Nanobody design against a DUF5655 domain-containing protein from Saprospirales

Target sequence: MCSDRTIDDIFAGKPDNLLLAFDALLTAVMPWEPQTVGAAVHAIVFTNRNAWLVVKPMSKVLDLKFYYDKPLQSPYLHKVGPMYGKKYPHHIRIASEEDLNDDIVDLLRWGFDFGLR

Starting nanobody, numbered sequentially along the chain: DVQLVESGGGLVNPGGSLRLSCAASGRTDSIASMGWFRQAPGKEREFVVAIVGALTIFDAVSLEGRFTISRDNAKNTVYLQINSLRPEDTAVYYCASSTGGRPALVSRASYYDYWGQGTLVTVSS

Predicted structure:
Amino acid sequence: MCSDRTIDDIFAGKPDNLLLAFDALLTAVMPWEPQTVGAAVHAIVFTNRNAWLVVKPMSKVLDLKFYYDKPLQSPYLHKVGPMYGKKYPHHIRIASEEDLNDDIVDLLRWGFDFGLR
Amino acid sequence: DVQLVESGGGLVNPGGSLRLSCAASGRTDSIASMGWFRQAPGKEREFVVAIVGALTIFDAVSLEGRFTISRDNAKNTVYLQINSLRPEDTAVYYCASSTGGRPALVSRASYYDYWGQGTLVTVSS
């Protein structure tokens, strides 16, 4: 029996606004090359040279985790976790497509560029 | 309307490679997304990979190392290169296209408006 692991499966049972937020996120970052996107067990992983963005739908928010070799400071960061393998996980949380703005996209670009290093 | 024709399937040994083609004709200017699905014997059809613009979306991260999708816009053709073939890759592979532009929905079979006839890939055990 083959179990499908799709974006739709990961969003099952989550509020509809999270899928719309994810669609807005995909649209914002899709011009950035090279990269691919794939579903994992509980998250969606964006990969360029390295896994640069991990998106996890939670009960009320999308958690967007990216990495950088220094702790960045921004009012849009939900948290910056402890160092892991010479890099820091950074978390942004959005609940709707309206929460995605140019400042958040700029932060994600830092993570994308770091993933290419 | 859009017509899709897959080709390139066949019998291969494990570890081998195949390149599948999906040629689109008709109203090809209306195509926003193209994807590949596969159906193994006795199983449900499953999403493999899609292209929306420049973005490639795989069903699972584990496929990224073996599957490569590409497009030749001059020929209105999408290619799926499958490397390091395994017996579990045995399936009928279907090409599909959609006029929709919502990349978050590409893993759903219902997202796609047009489907090819399929091309059989058999990997010997």
């Amino acid at each position: 029996m083959c179990s499908d692991r799709t974006i739709d499966d990961i969003f099952a049972g989550k509020p509809d606004n999270l899928l719309l937020a994810f669609d807005a996120l995909l649209t914002a970052v899709m011009p950035w090359e090279p990269q691919t996107v794939g579903a994992a067990v509980h998250a969606i992983v964006f990969t360029n040279r390295n896994a640069w963005l991990v998106v996890k739908p939670m009960s009320k928010v999308l958690d967007l985790k990216f990495y950088y070799d220094k702790p960045l400071q921004s009012p849009y960061l939900h948290k910056v976790g402890p160092m892991y393998g010479k890099k820091y996980p950074h978390h942004i949380r959005i609940a709707s497509e309206e929460d995605l703005n140019d400042d958040i996209v700029d932060l994600l670009r830092w993570g994308f560029d770091f993933g290419l290093r | 309307d859009v017509q899709l024709v897959e080709s390139g399937g066949g019998l291969v040994n494990p570890g081998g490679s195949l390149r599948l083609s999906c040629a689109a004709s008709g109203r090809t200017d209306s195509i926003a997304s193209m994807g590949w699905f596969r159906q193994a014997p006795g199983k449900e059809r499953e999403f493999v990979v899609a292209i929306v613009g420049a973005l490639t979306i795989f069903d699972a991260v584990s496929l990224e190392g073996r599957f490569t999708i590409s497009r030749d816009n001059a020929k209105n053709t999408v290619y799926l290169q499958i490397n390091s073939l395994r017996p579990e890759d045995t399936a009928v592979y279907y090409c599909a296209s959609s006029t929709g532009g919502r990349p978050a929905l590409v893993s759903r079979a219902s997202y796609y408006d047009y489907w090819g006839q399929g091309t059989l890939v058999t990997v010997s055990s």

Nothing was measured: all structures and effects on binding are computed predictions.

Step 1. The swaps p.Ser107Val and p.Arg108Thr lay in CDR3, where Ser107 had grazed target Thr6, Ile7 and Asp8, and Arg108 had formed a salt bridge with Asp8. Our model suggested that the pair greatly hindered recognition. No reliable binding pose emerged, perhaps because the charge partner for Asp8 was gone. The starting design remained the baseline.

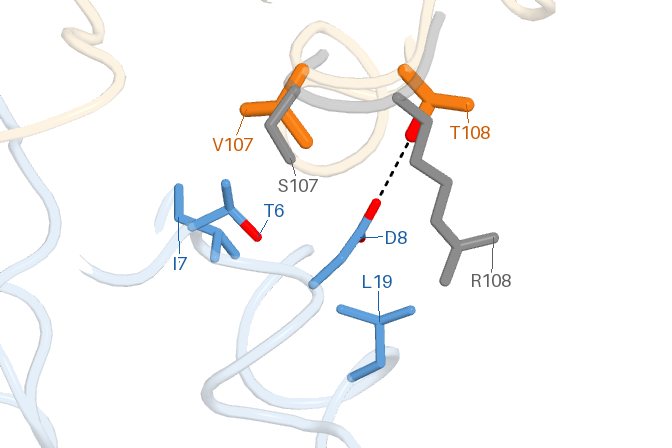
p.Ser107Val and p.Arg108Thr (old side chains gray, new orange) beside target Thr6, Ile7, Asp8 and Leu19 (blue). These views use one predicted model apiece and draw its polar contacts as dashes; the text goes by what most predictions agree on, which may be fewer bonds.

Step 2. In CDR2, p.Ala54Gly and p.Ile57Phe replaced an alanine resting on target Glu33 and an isoleucine just reaching target Ile7 and Val37. The pair was predicted to render the binder more potent and became the baseline. Phe57 packed against target Ile7, Leu26 and Val37, probably filling this hydrophobic patch better. Gly54 made only light contact, and binder Val61 lost its hold around target Ala39.

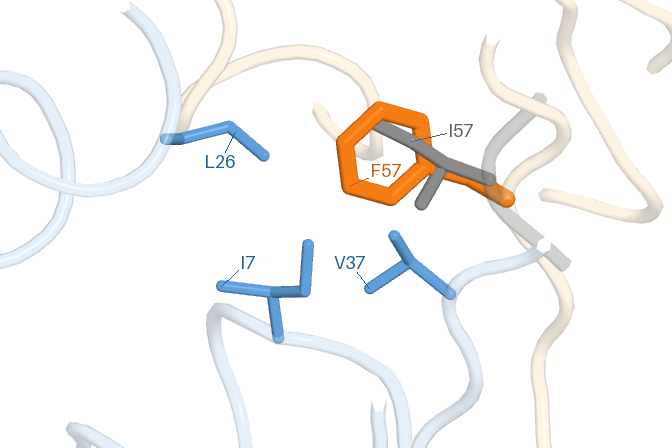
p.Ile57Phe with target Ile7, Leu26 and Val37.

Step 3. Before p.Phe58Trp and p.Ser107Ala, Phe58 had lain against target Val37 and Gly38, and Ser107 had brushed target Thr6 and Asp8. The computed verdict was detrimental, so the baseline stood. Trp58 added hydrogen bonds to target Thr36, Val37 and Ala39, and Ala107 packed on Thr6. Binder Pro103 traded target Met30 for Asp23, but the contacts did not clearly explain the decline.

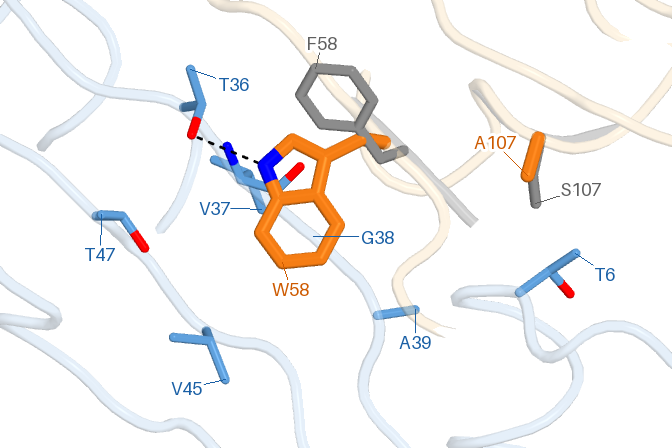
p.Phe58Trp and p.Ser107Ala with target Thr6 and the Thr36 to Ala39 strand.

Step 4. The CDR3 swaps p.Thr99Arg and p.Ser107Gln changed a threonine with no lasting target contact and the serine near target Thr6 and Asp8. What they produced was tighter predicted binding, and both were kept. Gln107 packed against target Thr6 and Ile7 and hydrogen-bonded to the Ile7 backbone, a reach serine probably lacked. Arg99 found no target partner, though an indirect contribution remained possible.

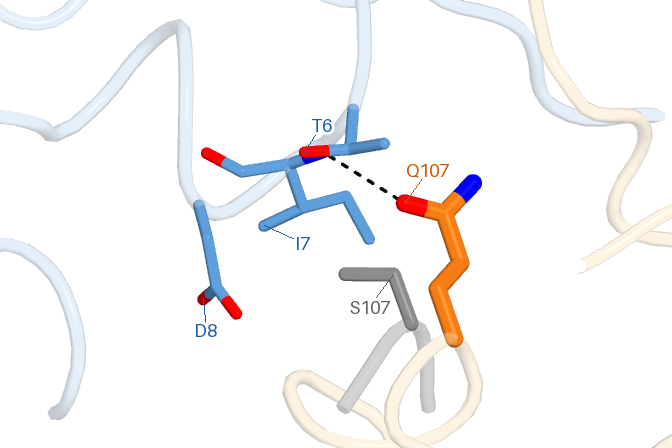
p.Ser107Gln with target Thr6, Ile7 and Asp8.

Step 5. The swaps p.Val52Leu in CDR2 and p.Arg102Asn in CDR3 altered residues resting on target Met30 and Asp23, respectively. Our model suggested that recognition suffered badly, and both were dropped. The complex could not be placed with confidence. Leucine may have crowded Met30, or the acidic Asp23 may have needed a positive neighbor.

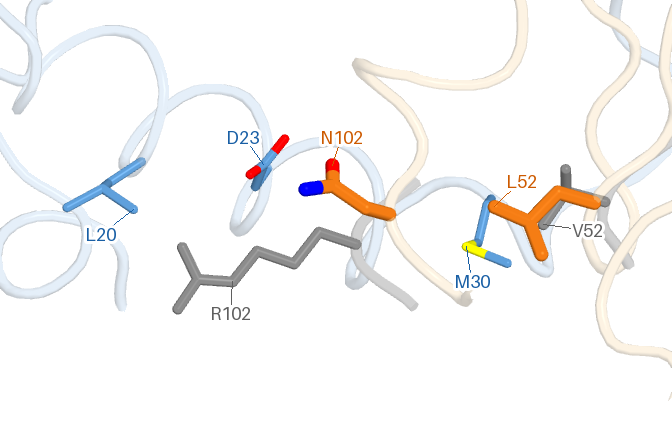
p.Val52Leu and p.Arg102Asn with target Leu20, Asp23 and Met30.

Step 6. With p.Phe57Asn and p.Phe58Tyr, two CDR2 rings changed. Phe57 had covered target Ile7, Leu26 and Val37, while Phe58 had touched Thr36 and bonded backbone to backbone with Val37. The pair was expected to leave the binder far less potent than the baseline and was discarded. Both new residues merely skimmed Val37, plausibly because a small polar asparagine could not anchor the loop on a hydrophobic patch.

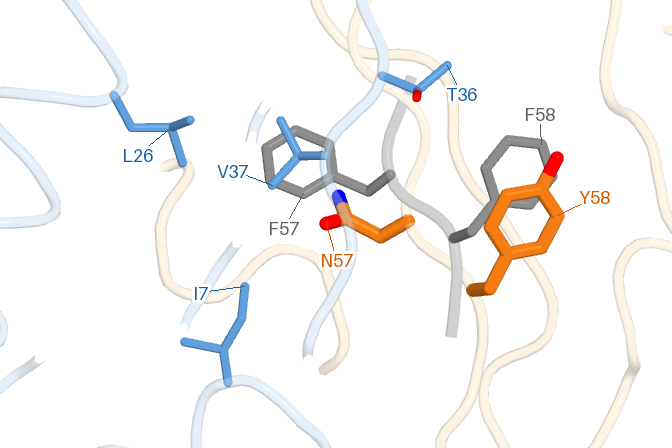
p.Phe57Asn and p.Phe58Tyr with target Ile7, Leu26, Thr36 and Val37.

Step 7. Before p.Gly54Thr and p.Arg102Ser, Gly54 had lightly touched target Met30, Glu33 and Gln35, and Arg102 had leaned on target Asp23. The variant was judged detrimental to predicted binding and set aside. Thr54 packed against Glu33, and Ser102 hydrogen-bonded to Asp23. These contacts may not have repaid the loss of glycine's flexibility or arginine's charge.

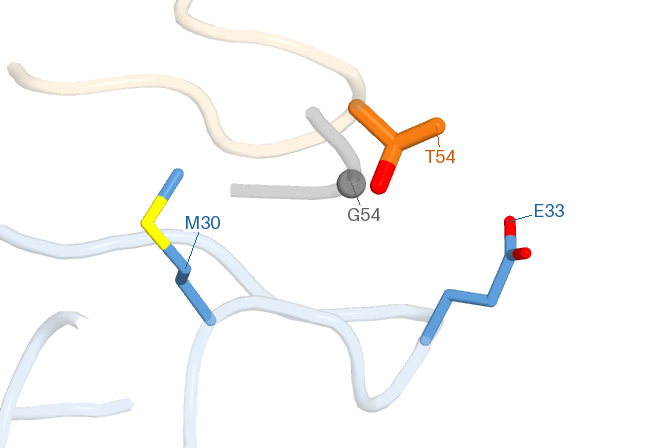
p.Gly54Thr with target Met30 and Glu33.

Step 8. The swaps p.Gly54Val and p.Pro103Ile changed the same glycine and a CDR3 proline seated on target Asp23, Leu26 and Met30. The result was much weaker predicted binding, and the baseline held. Val54 met target Pro31 and Glu33, while Ile103 retained Leu26 and Met30 and bonded to Asp23 through its backbone. Since contacts were preserved, the cost may have been in loop shape, which glycine and proline strongly influence.

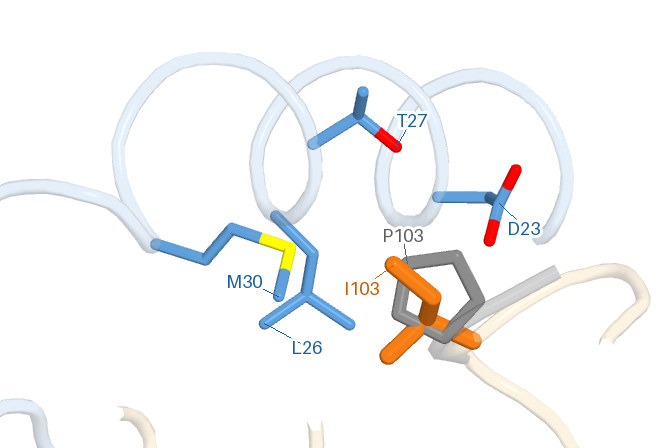
p.Pro103Ile with target Asp23, Leu26, Thr27 and Met30.

Step 9. In CDR2, p.Leu55Ser and p.Phe58Gln replaced a leucine contacting target Met30, Gln35 and Val37 and the phenylalanine beside Thr36 and Val37. Our model suggested that recognition was essentially unaffected, and the baseline was retained. Ser55 hydrogen-bonded to the Met30 backbone, perhaps offsetting lost packing. Gln58 preserved the Thr36 contact and the backbone bond to Val37, neither of which appeared to need a ring.

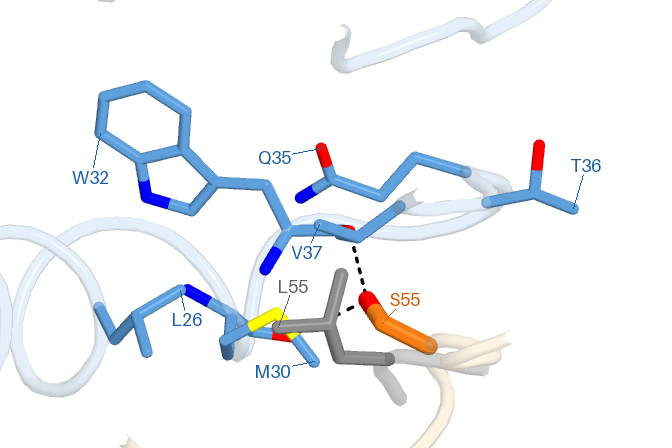
p.Leu55Ser with target Met30, Gln35 and Val37.

Step 10. The swaps p.Ala104Gln and p.Leu105Asp lay in CDR3. Ala104 had nestled against target Leu19, Phe22 and Asp23, its backbone bonded to Asp23, and Leu105 had grazed Leu19. The pair was predicted to make the binder far less potent and was not kept. No dependable pose was found. Glutamine was probably too large for the site, and the new aspartate may have been repelled by target Asp23.

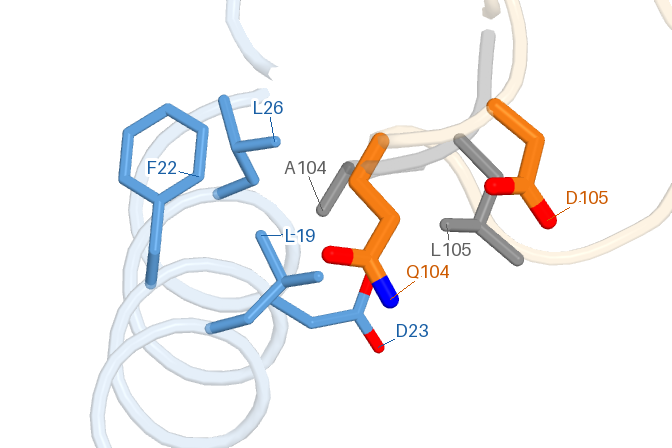
p.Ala104Gln and p.Leu105Asp with target Leu19, Phe22, Asp23 and Leu26.

Step 11. Before the CDR2 swaps p.Gly53Lys and p.Thr56Ala, Gly53 had brushed target Glu33, and Thr56 had touched target Thr36 while bonding backbone to backbone with Val37. The computed verdict was beneficial, making this the baseline. Ala56 kept the backbone bond, and Lys53 made no stable contact. Framework Glu46 gained a salt bridge with target Arg5, although binder Arg38 brought a like charge nearby and Phe57 lost target Ile7. The smaller residue at 56 may have let the binder settle differently along the strand.

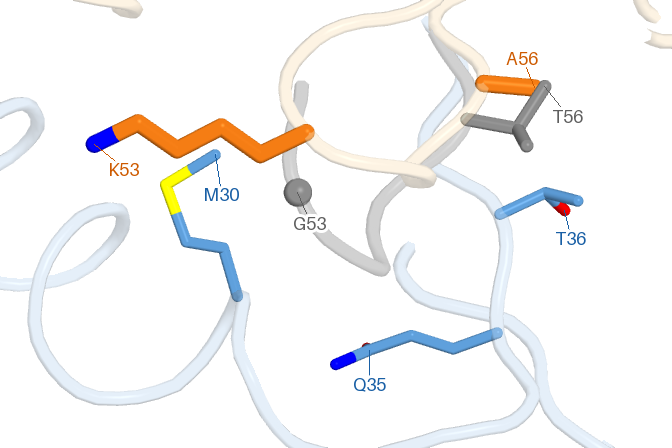
p.Thr56Ala and p.Gly53Lys with target Met30, Gln35 and Thr36.

Step 12. The swaps p.Ala56Ser and p.Arg108His changed the alanine paired with target Val37 and the arginine salt-bridged to target Asp8. What they produced was far weaker modelled binding, so neither was kept. Ser56 retained its backbone bond, but His108, shorter and mostly neutral, offered Asp8 a hydrogen bond in place of the salt bridge, a likely cost. The binder's Glu46 bridge to target Arg5 and Phe58 backbone bond to target Ala39 also disappeared.

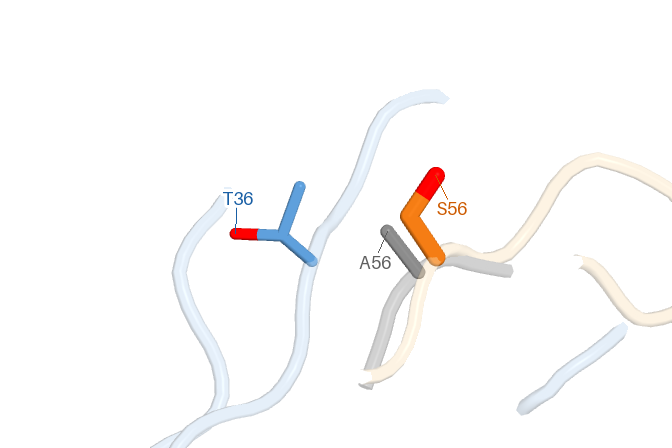
p.Ala56Ser with target Thr36.

Step 13. Before p.Val52Gly and p.Phe57Trp, Val52 had rested on target Met30 and Phe57 on target Leu26 and Val37. Our model suggested that the pair severely hindered recognition, and the baseline stayed. Gly52 lost contact, Trp57 reached target Ile7 and Phe22 in place of Leu26, and the binder shifted, breaking bonds to target Arg5 and Ala39. A gap at 52, excess bulk at 57, or both may have displaced it.

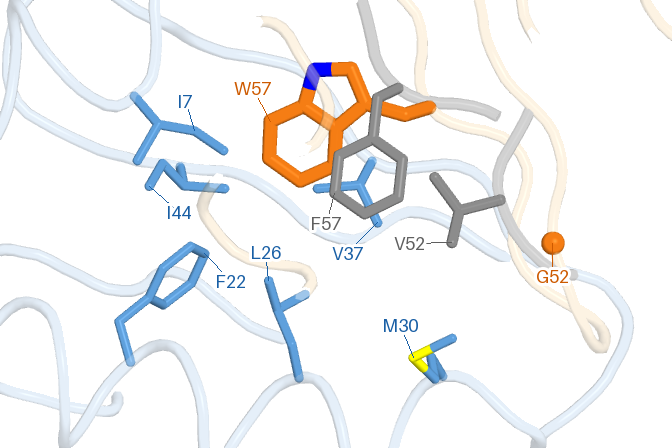
p.Phe57Trp and p.Val52Gly with target Ile7, Phe22, Leu26, Met30 and Val37.

Step 14. The swap p.Met34Phe in CDR1 came with the reversion p.Lys53Gly in CDR2; neither old residue had held a target contact. The pair was predicted to render the binder more potent and became the baseline. Neither new residue engaged the target steadily, but binder Asp59 gained packing on target Thr6. Any benefit was presumably indirect, perhaps through support of the loops.

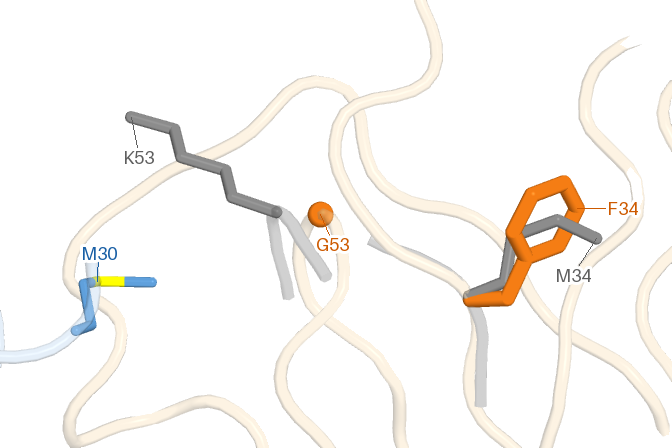
p.Lys53Gly and p.Met34Phe with target Met30.

Step 15. Before p.Phe58His and p.Gln107Ile, Phe58 had touched target Thr36 and paired with the Val37 and Ala39 backbone, while Gln107 had contacted target Thr6 and hydrogen-bonded to Ile7. The computed verdict was strongly detrimental, and both were dropped. His58 kept the backbone bonds but lost Thr36. Ile107, lacking a polar tip, only packed on Ile7, and several contacts with target Arg5 vanished. The missing hydrogen bond may have loosened this end of the interface.

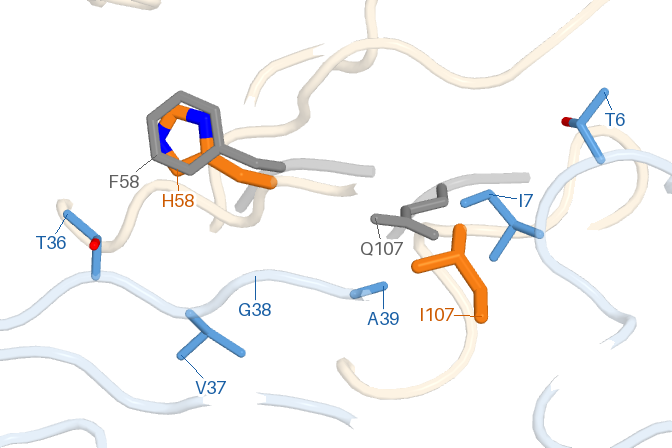
p.Phe58His and p.Gln107Ile with target Thr6, Ile7 and the Thr36 to Ala39 strand.

Step 16. The swaps p.Leu55Met and p.Ala56Ile replaced the leucine lying on target Met30 and Gln35 through Val37, and the alanine bonded to Val37. They produced much weaker predicted binding and were discarded. Met55 reached further, to target Val29 and Phe46, and Ile56 packed on Thr36. However, binder Phe58 lost its bond to target Ala39, and Asp59 its salt bridge with target Arg5, suggesting that added bulk pried the neighboring segment away.

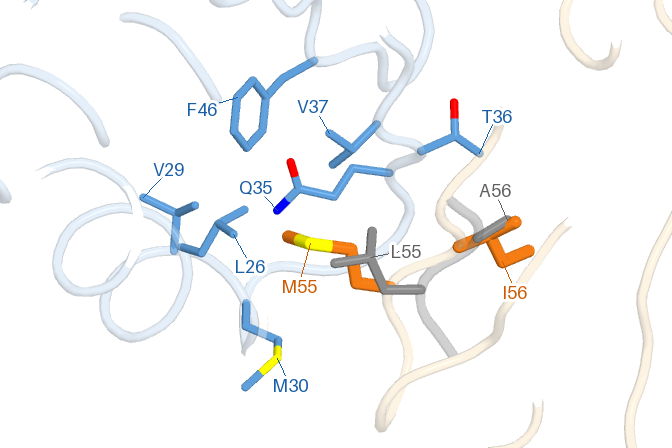
p.Leu55Met and p.Ala56Ile with target Val29, Met30, Gln35, Thr36, Val37 and Phe46.

Step 17. The swaps p.Leu55Trp and p.Arg102Gly changed that same leucine and the arginine by then salt-bridged to target Asp23. Our model suggested that recognition was greatly impaired, so the baseline held. No trustworthy pose resulted. Tryptophan may have overfilled the space beside target Met30, while glycine could supply no charge.

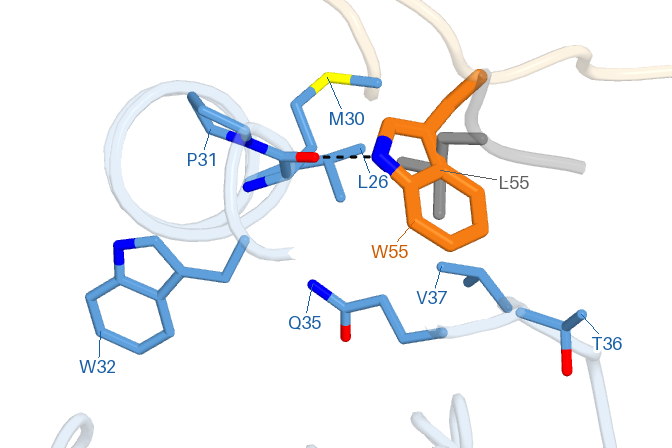
p.Leu55Trp with target Leu26, Met30 and the Gln35 to Val37 segment.

Step 18. The swaps p.Ala56Ile and p.Ala104Ile enlarged two alanines, one bonded to target Val37, the other tucked against target Phe22 and Asp23. The pair was expected to leave the binder far less potent and was not kept. Ile56 added target Gln35 and Thr36, and Ile104 added Asp8, Phe11 and Leu19. Yet binder Phe58 again lost target Ala39, and Asp59 its packing on target Arg5. As both Ile56 variants lost the Ala39 bond, bulk at 56 probably disturbed strand pairing.

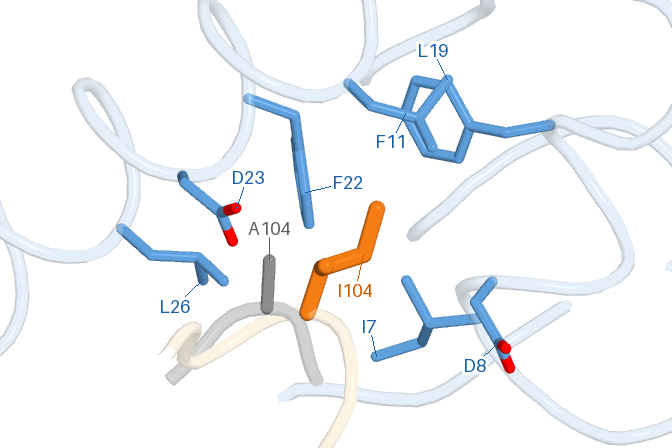
p.Ala104Ile with target Asp8, Phe11, Leu19, Phe22 and Asp23.

The best design came from step 14 and carried p.Met34Phe, p.Ala54Gly, p.Thr56Ala, p.Ile57Phe, p.Thr99Arg and p.Ser107Gln. It had a confidently modelled interface and was predicted to bind far better than the start.

Final sequence: DVQLVESGGGLVNPGGSLRLSCAASGRTDSIASFGWFRQAPGKEREFVVAIVGGLAFFDAVSLEGRFTISRDNAKNTVYLQINSLRPEDTAVYYCASSRGGRPALVQRASYYDYWGQGTLVTVSS

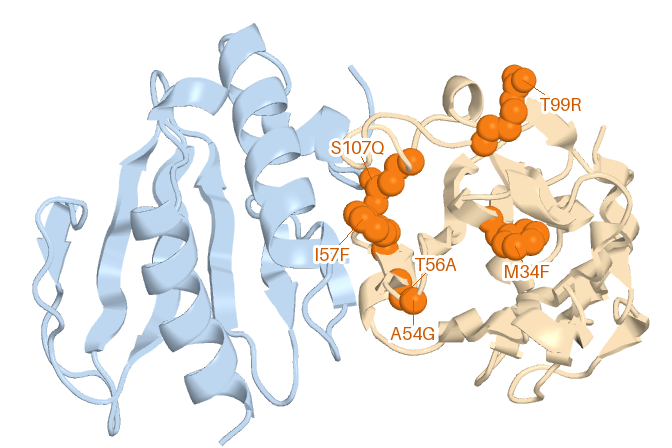
The final complex, with the target pale blue, the binder pale orange and side chains differing from the start as orange spheres.

Because swaps came in pairs, the preferences at single positions are inferences. The predictions favored a binder whose residues 56, 58 and 60 paired through their backbones with target Val37 and Ala39, with a small alanine at 56. Phenylalanine suited 58, though glutamine was tolerated alongside Ser55. The target's hydrophobic Phe22, Leu26, Met30 and Val37 were best covered by binder Val52, Leu55, Phe57, Pro103 and a compact Ala104, with glycine at 54.

Around that core, the predictions favored complementary polar groups: binder Arg102 and Arg108 for target Asp23 and Asp8, binder Glu46 and Asp59 for target Arg5, and binder Gln107 for the target Ile7 backbone. They disfavored variants that removed either arginine, resized residue 52 or 57, or added bulk at 54, 55, 56 or 104, even when the larger side chain touched more of the target.